# Designing a nanobody against a Bacillus XRE family regulator

The target is an XRE family transcriptional regulator from Bacillus, or possibly one domain of it.

Target sequence: MMVLDTEKVKILRTNLGYSQSYVAEKIGYRNKSIYCNLELGNRQPSITKLVKLAKFLNVTTEEILKESV

Starting nanobody: QVQLQQSGGGLVQAGGSLRLSCAASGRTSGIVQMGWFRQAPGKEREFVGGIGWSTGRTTYADSVRGRFTISRDDAKATVYLQMNSLKPEDTAVYYCATLIIVRPGGRLIGENIWGQGTQVTVSS

Backbone model:
């Protein structure tokens, strides 16, 4: 089962200098708390949000997914 | 370790164009992104644009979108920043950087490697 690699997403976001609020806005979440839970691993993105996130971070979706242990 | 060598830059009149280059050499494994940052006098360094290493997809800051273009020559491990329609507010030292993601000892860490910087000056 593939889940979001939250550790890698955080590295990619912070390297670009982006806040969680900024990313949430750009990929279409209504508020940053939804995105915050995504980075904490408390929530998985829909396929649509995953694609937008990967595009925004300039990576493939495979690059920000990992196998669930 | 990867090393970045920058070239290009200089003085240009407003409305003019410049192209910056950033060549990566050494150990390039683990590169995830390369990008351009700039720092104007008295200001913090800011993101200008970046390119995903595997995807070739580019992203730009709003202030340069439509005027700056990032491209890559895969054979030379070189990234370019084409700057068109330059404005005096684009005056800054421009840095290229690469994000390396590695897992020393099992923990994932990200590390930026920076080029030496190049001055771009746009006169009015």
């Amino acid at each position: 089962m593939m889940v979001l690699d939250t550790e890698k997403v955080k590295i990619l976001r912070t390297n670009l200098g982006y806040s969680q609020s900024y990313v949430a806005e750009k990929i279409g979440y209504r508020n940053k708390s939804i995105y915050c839970n995504l980075e904490l691993g408390n929530r998985q993105p829909s396929i649509t949000k995953l694609v937008k996130l990967a595009k925004f971070l300039n990576v493939t979706t495979e690059e920000i997914l990992k196998e669930s242990v | 370790q990867v090393q970045l060598q920058q070239s290009g830059g200089g003085l240009v009149q407003a409305g003019g164009s410049l192209r910056l280059s950033c060549a990566a050499s050494g150990r390039t494994s683990g590169i995830v992104q390369m990008g351009w940052f700039r720092q104007a006098p008295g200001k913090e360094r800011e993101f200008v644009g970046g390119i995903g290493w595997s995807t070739g997809r580019t992203t730009y800051a709003d202030s340069v979108r439509g005027r700056f273009t990032i491209s890559r020559d895969d054979a030379k491990a070189t990234v370019y920043l084409q700057m068109n329609s330059l404005k005096p507010e684009d005056t800054a030292v421009y840095y290229c950087a690469t994000l390396i993601i590695v897992r020393p000892g099992g923990r994932l860490i990200g590390e930026n490697i920076w080029g030496q910087g190049t001055q771009v000056t746009v006169s009015s």

The site combines a helical stretch of the target, from Glu7 to Leu16, with a region from Lys55 to Glu63 that includes the loop residues Asn58, Val59 and Thr60. It offers nonpolar side chains alongside charges and hydrogen-bonding groups.

All structures and binding effects here are computed predictions, and none has been measured. Numbering runs sequentially along each chain, without an antibody scheme. Each variant modifies the running best, initially the starting nanobody, whose placement on the target is uncertain.

## Thr55His + Leu99Asn

Changing the nanobody's CDR2 and CDR3 with Thr55His + Leu99Asn is expected to hurt binding. One replacement adds a ring, and the other makes a nonpolar position polar. Neither design docks reliably, so contacts cannot explain the loss, and the start remains the running best.

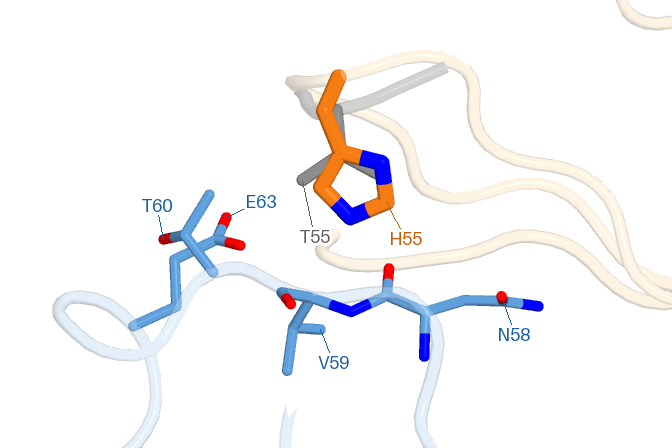
Thr55His near target Asn58, Val59, Thr60 and Glu63, with the old side chain gray, the new one orange and target residues blue. In every panel, a dashed line is a polar contact in that particular model; the description keeps to bonds found in a majority of the models.

## Arg57Gly + Asn112Asp

Arg57Gly in CDR2 + Asn112Asp in CDR3 is also expected to hurt. The pair removes a positive charge and adds a negative one, but with placement still uncertain, no particular interaction can be blamed. Both are dropped.

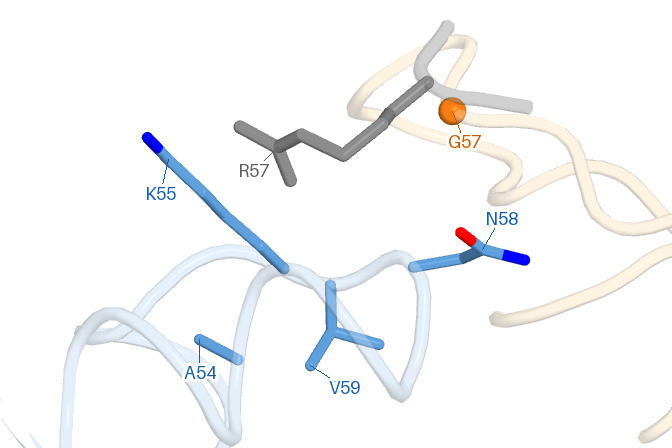
Arg57Gly beside target Ala54, Lys55, Asn58 and Val59.

## Arg57Tyr + Leu99Tyr

With Arg57Tyr + Leu99Tyr, the expected effect is again to hurt binding. Aromatic rings in CDR2 and CDR3 bring no dependable binding mode to interpret, so the start stays.

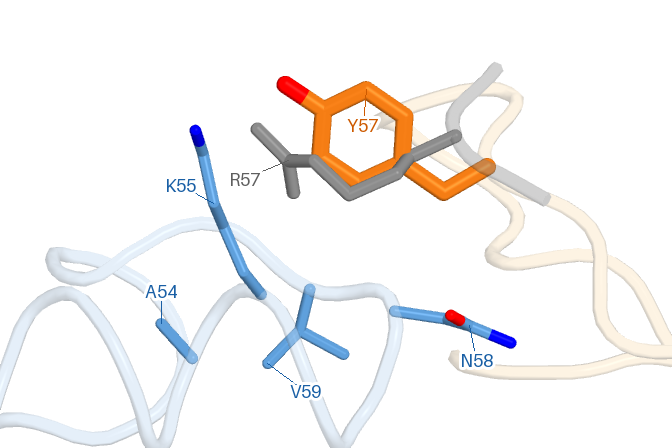
Arg57Tyr with target Ala54, Lys55, Asn58 and Val59.

## Gly50Val + Thr55Ser

The CDR2 pair Gly50Val + Thr55Ser is expected to help, and becomes the running best. A defined interface now appears. Ser55 hydrogen-bonds to the backbone of target Asn58 and rests against Val59, while Val50 grazes target Leu16 and Asn58.

Serine keeps threonine's hydroxyl without its methyl, which may ease the approach to the loop, and valine adds nonpolar surface. Either could be responsible.

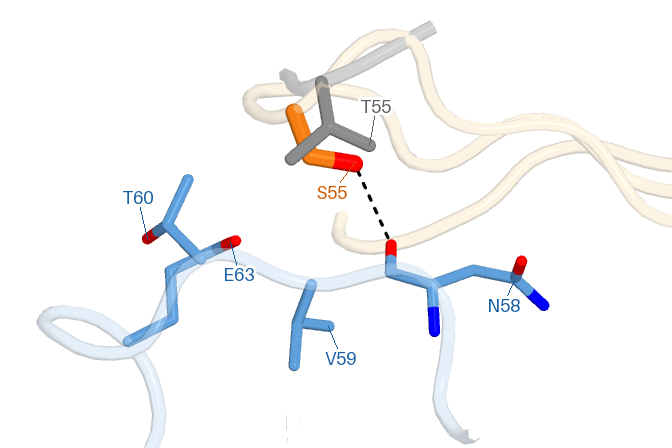
Thr55Ser next to target Asn58, Val59, Thr60 and Glu63.

## Gln33Leu + Thr59Tyr

Gln33Leu in CDR1 + Thr59Tyr in CDR2 is expected to make little difference. Leu33 gives up glutamine's hydrogen bond to the target's Leu57 backbone and instead nestles against Leu12, Leu16 and Asn58. Tyr59 loses threonine's hydrogen bond to target Asn58, only skimming that residue and Tyr18.

Added packing may offset the lost bonds. Neither replacement is kept.

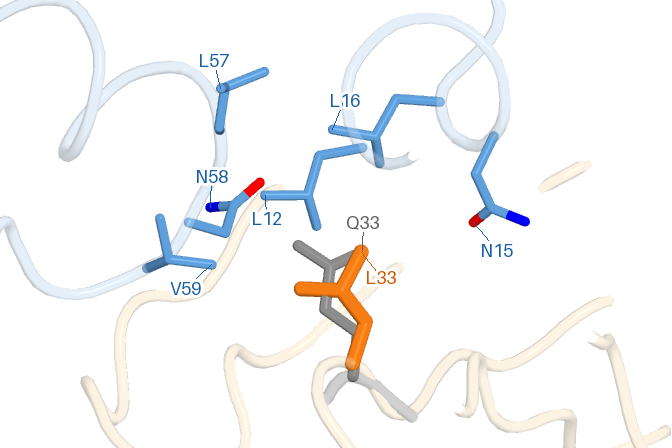
Gln33Leu among target Leu12, Asn15, Leu16, Leu57, Asn58 and Val59.

## Val50His + Thr58Leu + Ile109Leu

Together, Val50His + Thr58Leu in CDR2 and Ile109Leu in CDR3 are expected to hurt. The original residues make only light contact: Val50 with target Leu16 and Asn58, Thr58 with Asn58, and Ile109 with Ile11.

The variant no longer docks reliably and is discarded. A polar histidine may sit poorly beside Leu16, though its effect is not isolated.

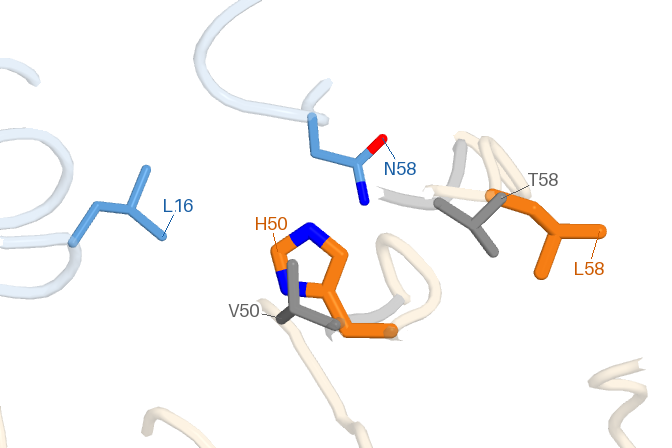
Val50His and Thr58Leu near target Leu16 and Asn58.

## Val50Ile + Gly52Glu

Val50Ile + Gly52Glu, both in CDR2, is expected to hurt badly. Both positions lie at the edge of target Asn58 in the running best, and enlarging them leaves the placement uncertain. Crowding or the new charge could be the cause. The pair is dropped.

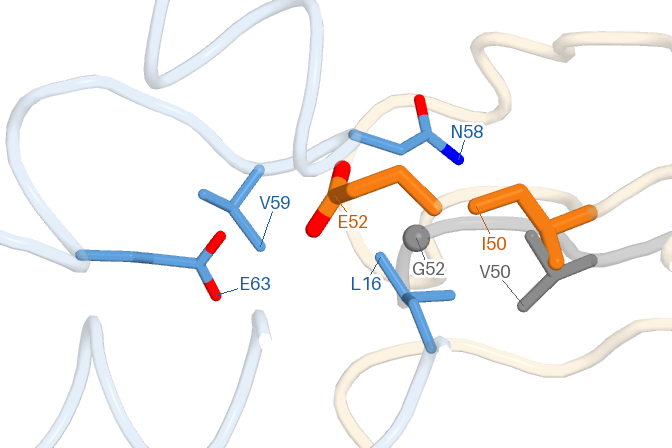
Gly52Glu and Val50Ile with target Leu16, Asn58, Val59 and Glu63.

## Gly52Thr

On its own, Gly52Thr is expected to hurt severely. Glycine just brushes target Asn58, yet even a modest, uncharged side chain here unsettles the modelled complex. There may be no room for one, or CDR2 may need a backbone shape that glycine allows. Gly52 stays.

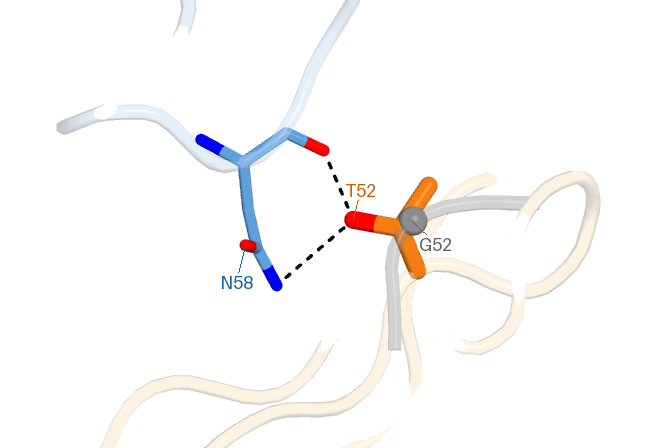
Gly52Thr beside target Asn58.

## Ser54Arg

Ser54Arg in CDR2 is expected to help. Serine scarcely reaches target Glu63, whereas the longer arginine lies against it. The opposite charges may also contribute, although the modelled contact is packing, with no salt bridge. Arg54 joins the running best.

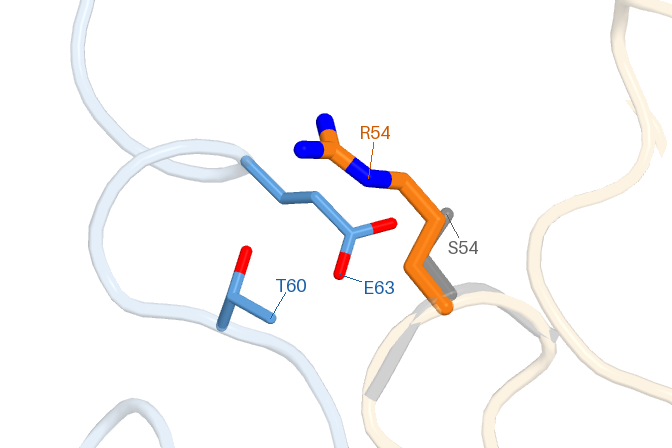
Ser54Arg near target Thr60 and Glu63.

## Gln33Arg + Glu111Ile

Gln33Arg in CDR1 + Glu111Ile in CDR3 is expected to help greatly, and both are carried forward. Arg33 retains the hydrogen bond to the target's Leu57 backbone, adds bonds to the Leu12 backbone and to Asn15, and leans on Leu12 and Leu16. The nanobody's Arg57 also gains a backbone hydrogen bond to target Asn58.

Arginine's long stem and polar tip seem to combine what leucine and glutamine offer separately. Position 111 has no lasting target contact in either form, but removing its charge could still matter.

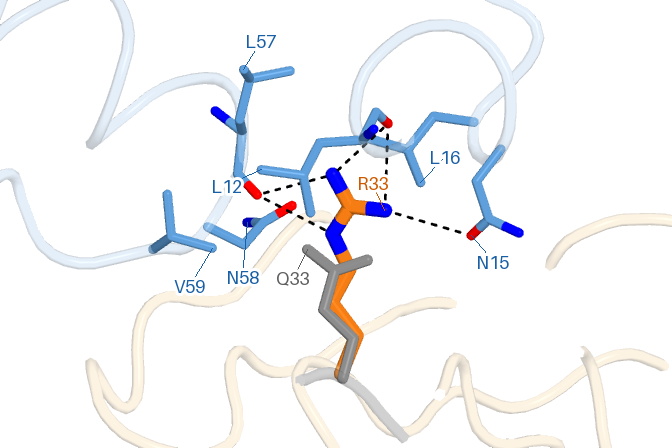
Gln33Arg amid target Leu12, Asn15, Leu16, Leu57, Asn58 and Val59.

## Met34Ser + Arg57Leu + Gly106Ile

Spanning CDR1, CDR2 and CDR3, Met34Ser + Arg57Leu + Gly106Ile is expected to help. Like arginine, the nanobody's Leu57 sits against target Lys55 and Asn58 and bonds to Asn58 through its own backbone. Positions 34 and 106 make no persistent target contact before or after.

Elsewhere, Val50 settles onto target Leu16, and Leu108 gains a backbone hydrogen bond to target Glu7. Less repulsion near Lys55 or subtly reshaped loops might explain the gain. All three are kept, with the credit unresolved.

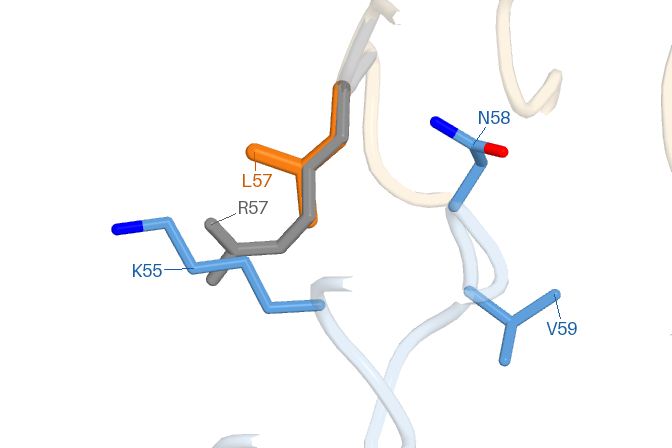
Arg57Leu alongside target Lys55, Asn58 and Val59.

## Leu108Val + Asn112Glu

In CDR3, Leu108Val + Asn112Glu is expected to hurt considerably. Val108 preserves the backbone bond to target Glu7 and the packing with Glu7 and Lys8, and also meets Ile11. Glu112 still hydrogen-bonds to target Asn15, while the nanobody's Arg103 switches its salt bridge from target Glu7 to Asp5.

These shifts do not readily explain so large a loss. The running best is unchanged.

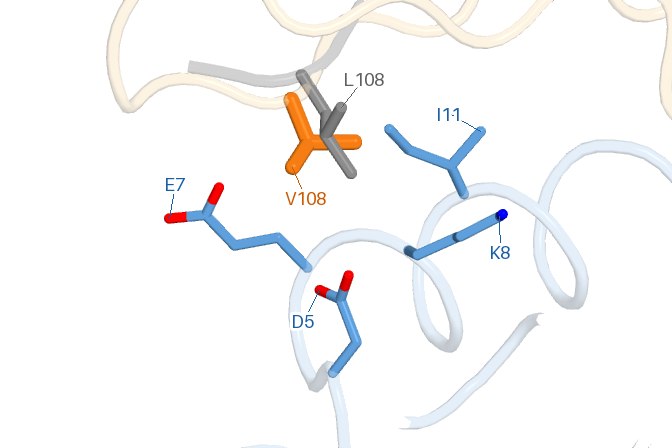
Leu108Val with target Asp5, Glu7, Lys8 and Ile11.

## Ser55Trp + Ile109Gln

Ser55Trp in CDR2 + Ile109Gln in CDR3 is expected to hurt sharply. Tryptophan forfeits serine's bond to the target's Asn58 backbone and its contact with Val59, merely grazing Thr60 and Glu63. Position 109 stays in faint contact with target Ile11.

Val50 and Leu57 of the nanobody pick up contacts, but Arg33 loses its packing with target Asn58, Arg54 with Glu63, and Leu57 with Lys55. The bulky ring probably displaces CDR2. Neither replacement stays.

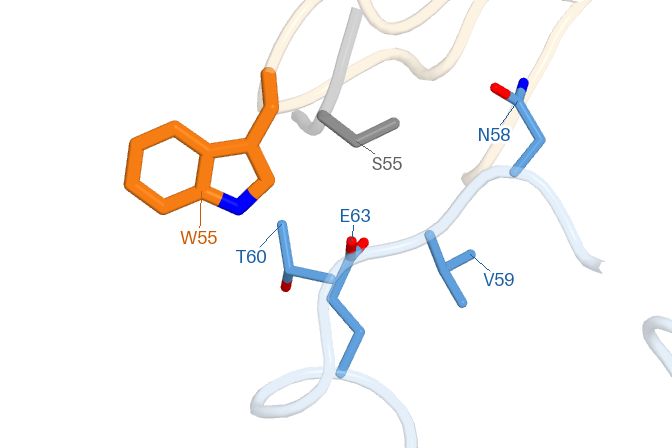
Ser55Trp near target Asn58, Val59, Thr60 and Glu63.

## Gly52Leu + Ser55Leu + Gly110Phe

Combining Gly52Leu + Ser55Leu in CDR2 with Gly110Phe in CDR3 is expected to hurt heavily. The variant removes the hydroxyl that bonds to target Asn58 and adds bulk at glycines bordering Asn58 and Ile11. Docking becomes unreliable, consistent with the other changes at position 52, and the variant is set aside.

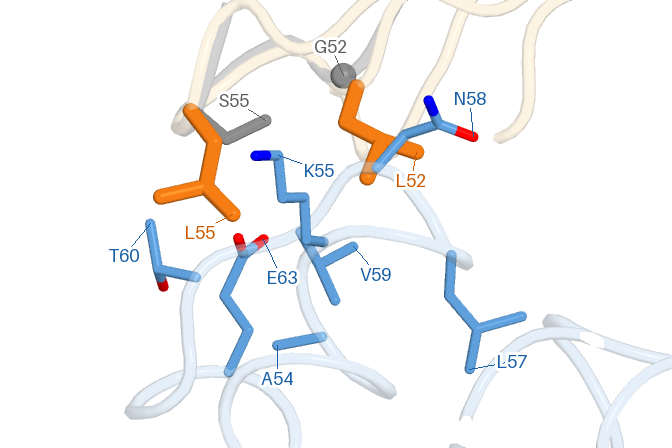
Ser55Leu and Gly52Leu laid onto the earlier design's pose, with target Ala54, Lys55, Leu57, Asn58, Val59, Thr60 and Glu63.

## Ile109Leu

Ile109Leu alone is expected to leave binding about the same. Both isomers only brush target Ile11, so Ile109 is retained. This suggests that Val50His or Thr58Leu drove the earlier loss involving this replacement, though the surrounding design has since changed.

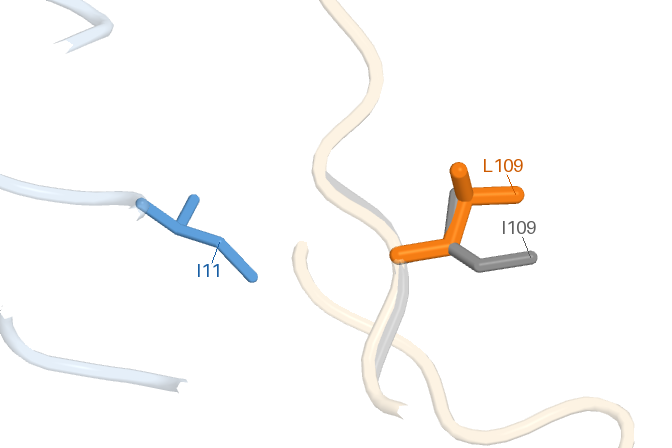
Ile109Leu beside target Ile11.

## Arg33Gln + Val50Gly + Leu57Arg

Restoring starting residues in CDR1 and CDR2 with Arg33Gln + Val50Gly + Leu57Arg is expected to hurt a great deal. Gln33 still meets target Leu12 and bonds to the Leu57 backbone, but loses the bonds to Leu12 and Asn15 and the packing with Leu16 and Asn58. Gly50 also leaves Leu16 behind.

Arg57 stays against target Lys55 and Asn58, trading the backbone bond to Asn58 for a bond to the Val59 backbone. The result supports the three replaced residues as a group, and they remain.

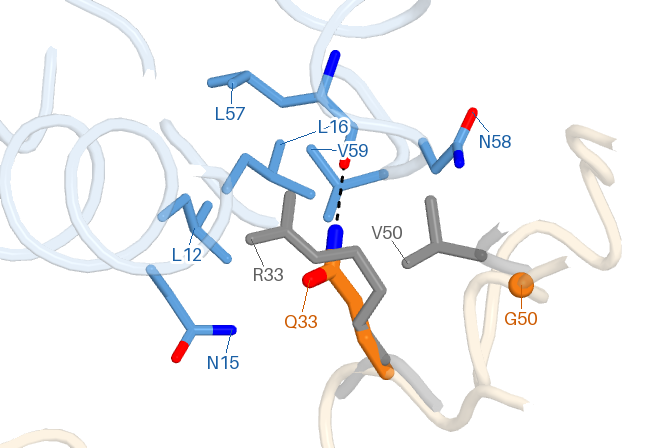
Arg33Gln and Val50Gly with target Leu12, Asn15, Leu16, Leu57, Asn58 and Val59.

## The overall best design

The best design carries Gln33Arg + Met34Ser + Gly50Val + Ser54Arg + Thr55Ser + Arg57Leu + Gly106Ile + Glu111Ile. It is predicted to bind far better than the start, with a confidently modelled interface.

Final nanobody: QVQLQQSGGGLVQAGGSLRLSCAASGRTSGIVRSGWFRQAPGKEREFVGVIGWRSGLTTYADSVRGRFTISRDDAKATVYLQMNSLKPEDTAVYYCATLIIVRPGIRLIGINIWGQGTQVTVSS

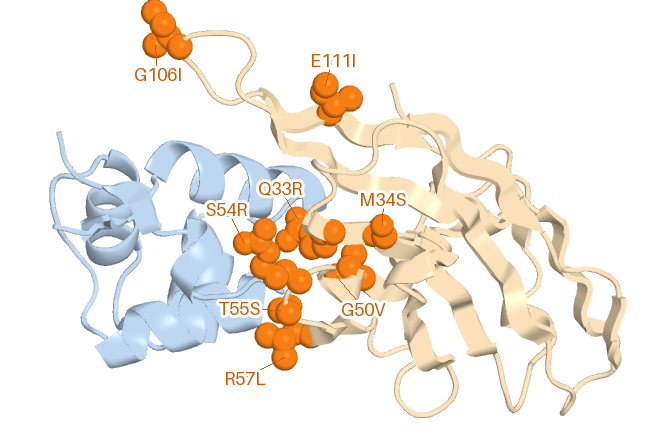
The whole final complex, with the target pale blue, the nanobody pale orange and side chains that differ from the start as orange spheres.

## What this target wants from a binder

The predictions favor arginine at nanobody position 33, where it can cover target Leu12 and Leu16 while hydrogen-bonding to Asn15 and to backbone groups on both sides of the site.

In CDR2, they favor a compact nonpolar Val50 against target Leu16, a long Arg54 reaching Thr60 and Glu63, and Leu57 beside Lys55. Small hydroxyl side chains, Ser55 and Thr59, bond to target Asn58. Apart from Arg54, these preferences rest on combined changes.

CDR3 keeps its original contact residues. Nonpolar Leu99, Ile101 and Leu108 line the target helix from Glu7 to Asn15, Arg103 forms a salt bridge with Glu7, and Asn112 bonds to Asn15.

The clearest thing to avoid is replacing Gly52, since every side chain tried there comes with a large predicted loss. Bulk at position 55 and the Leu108Val + Asn112Glu pair also look unfavorable.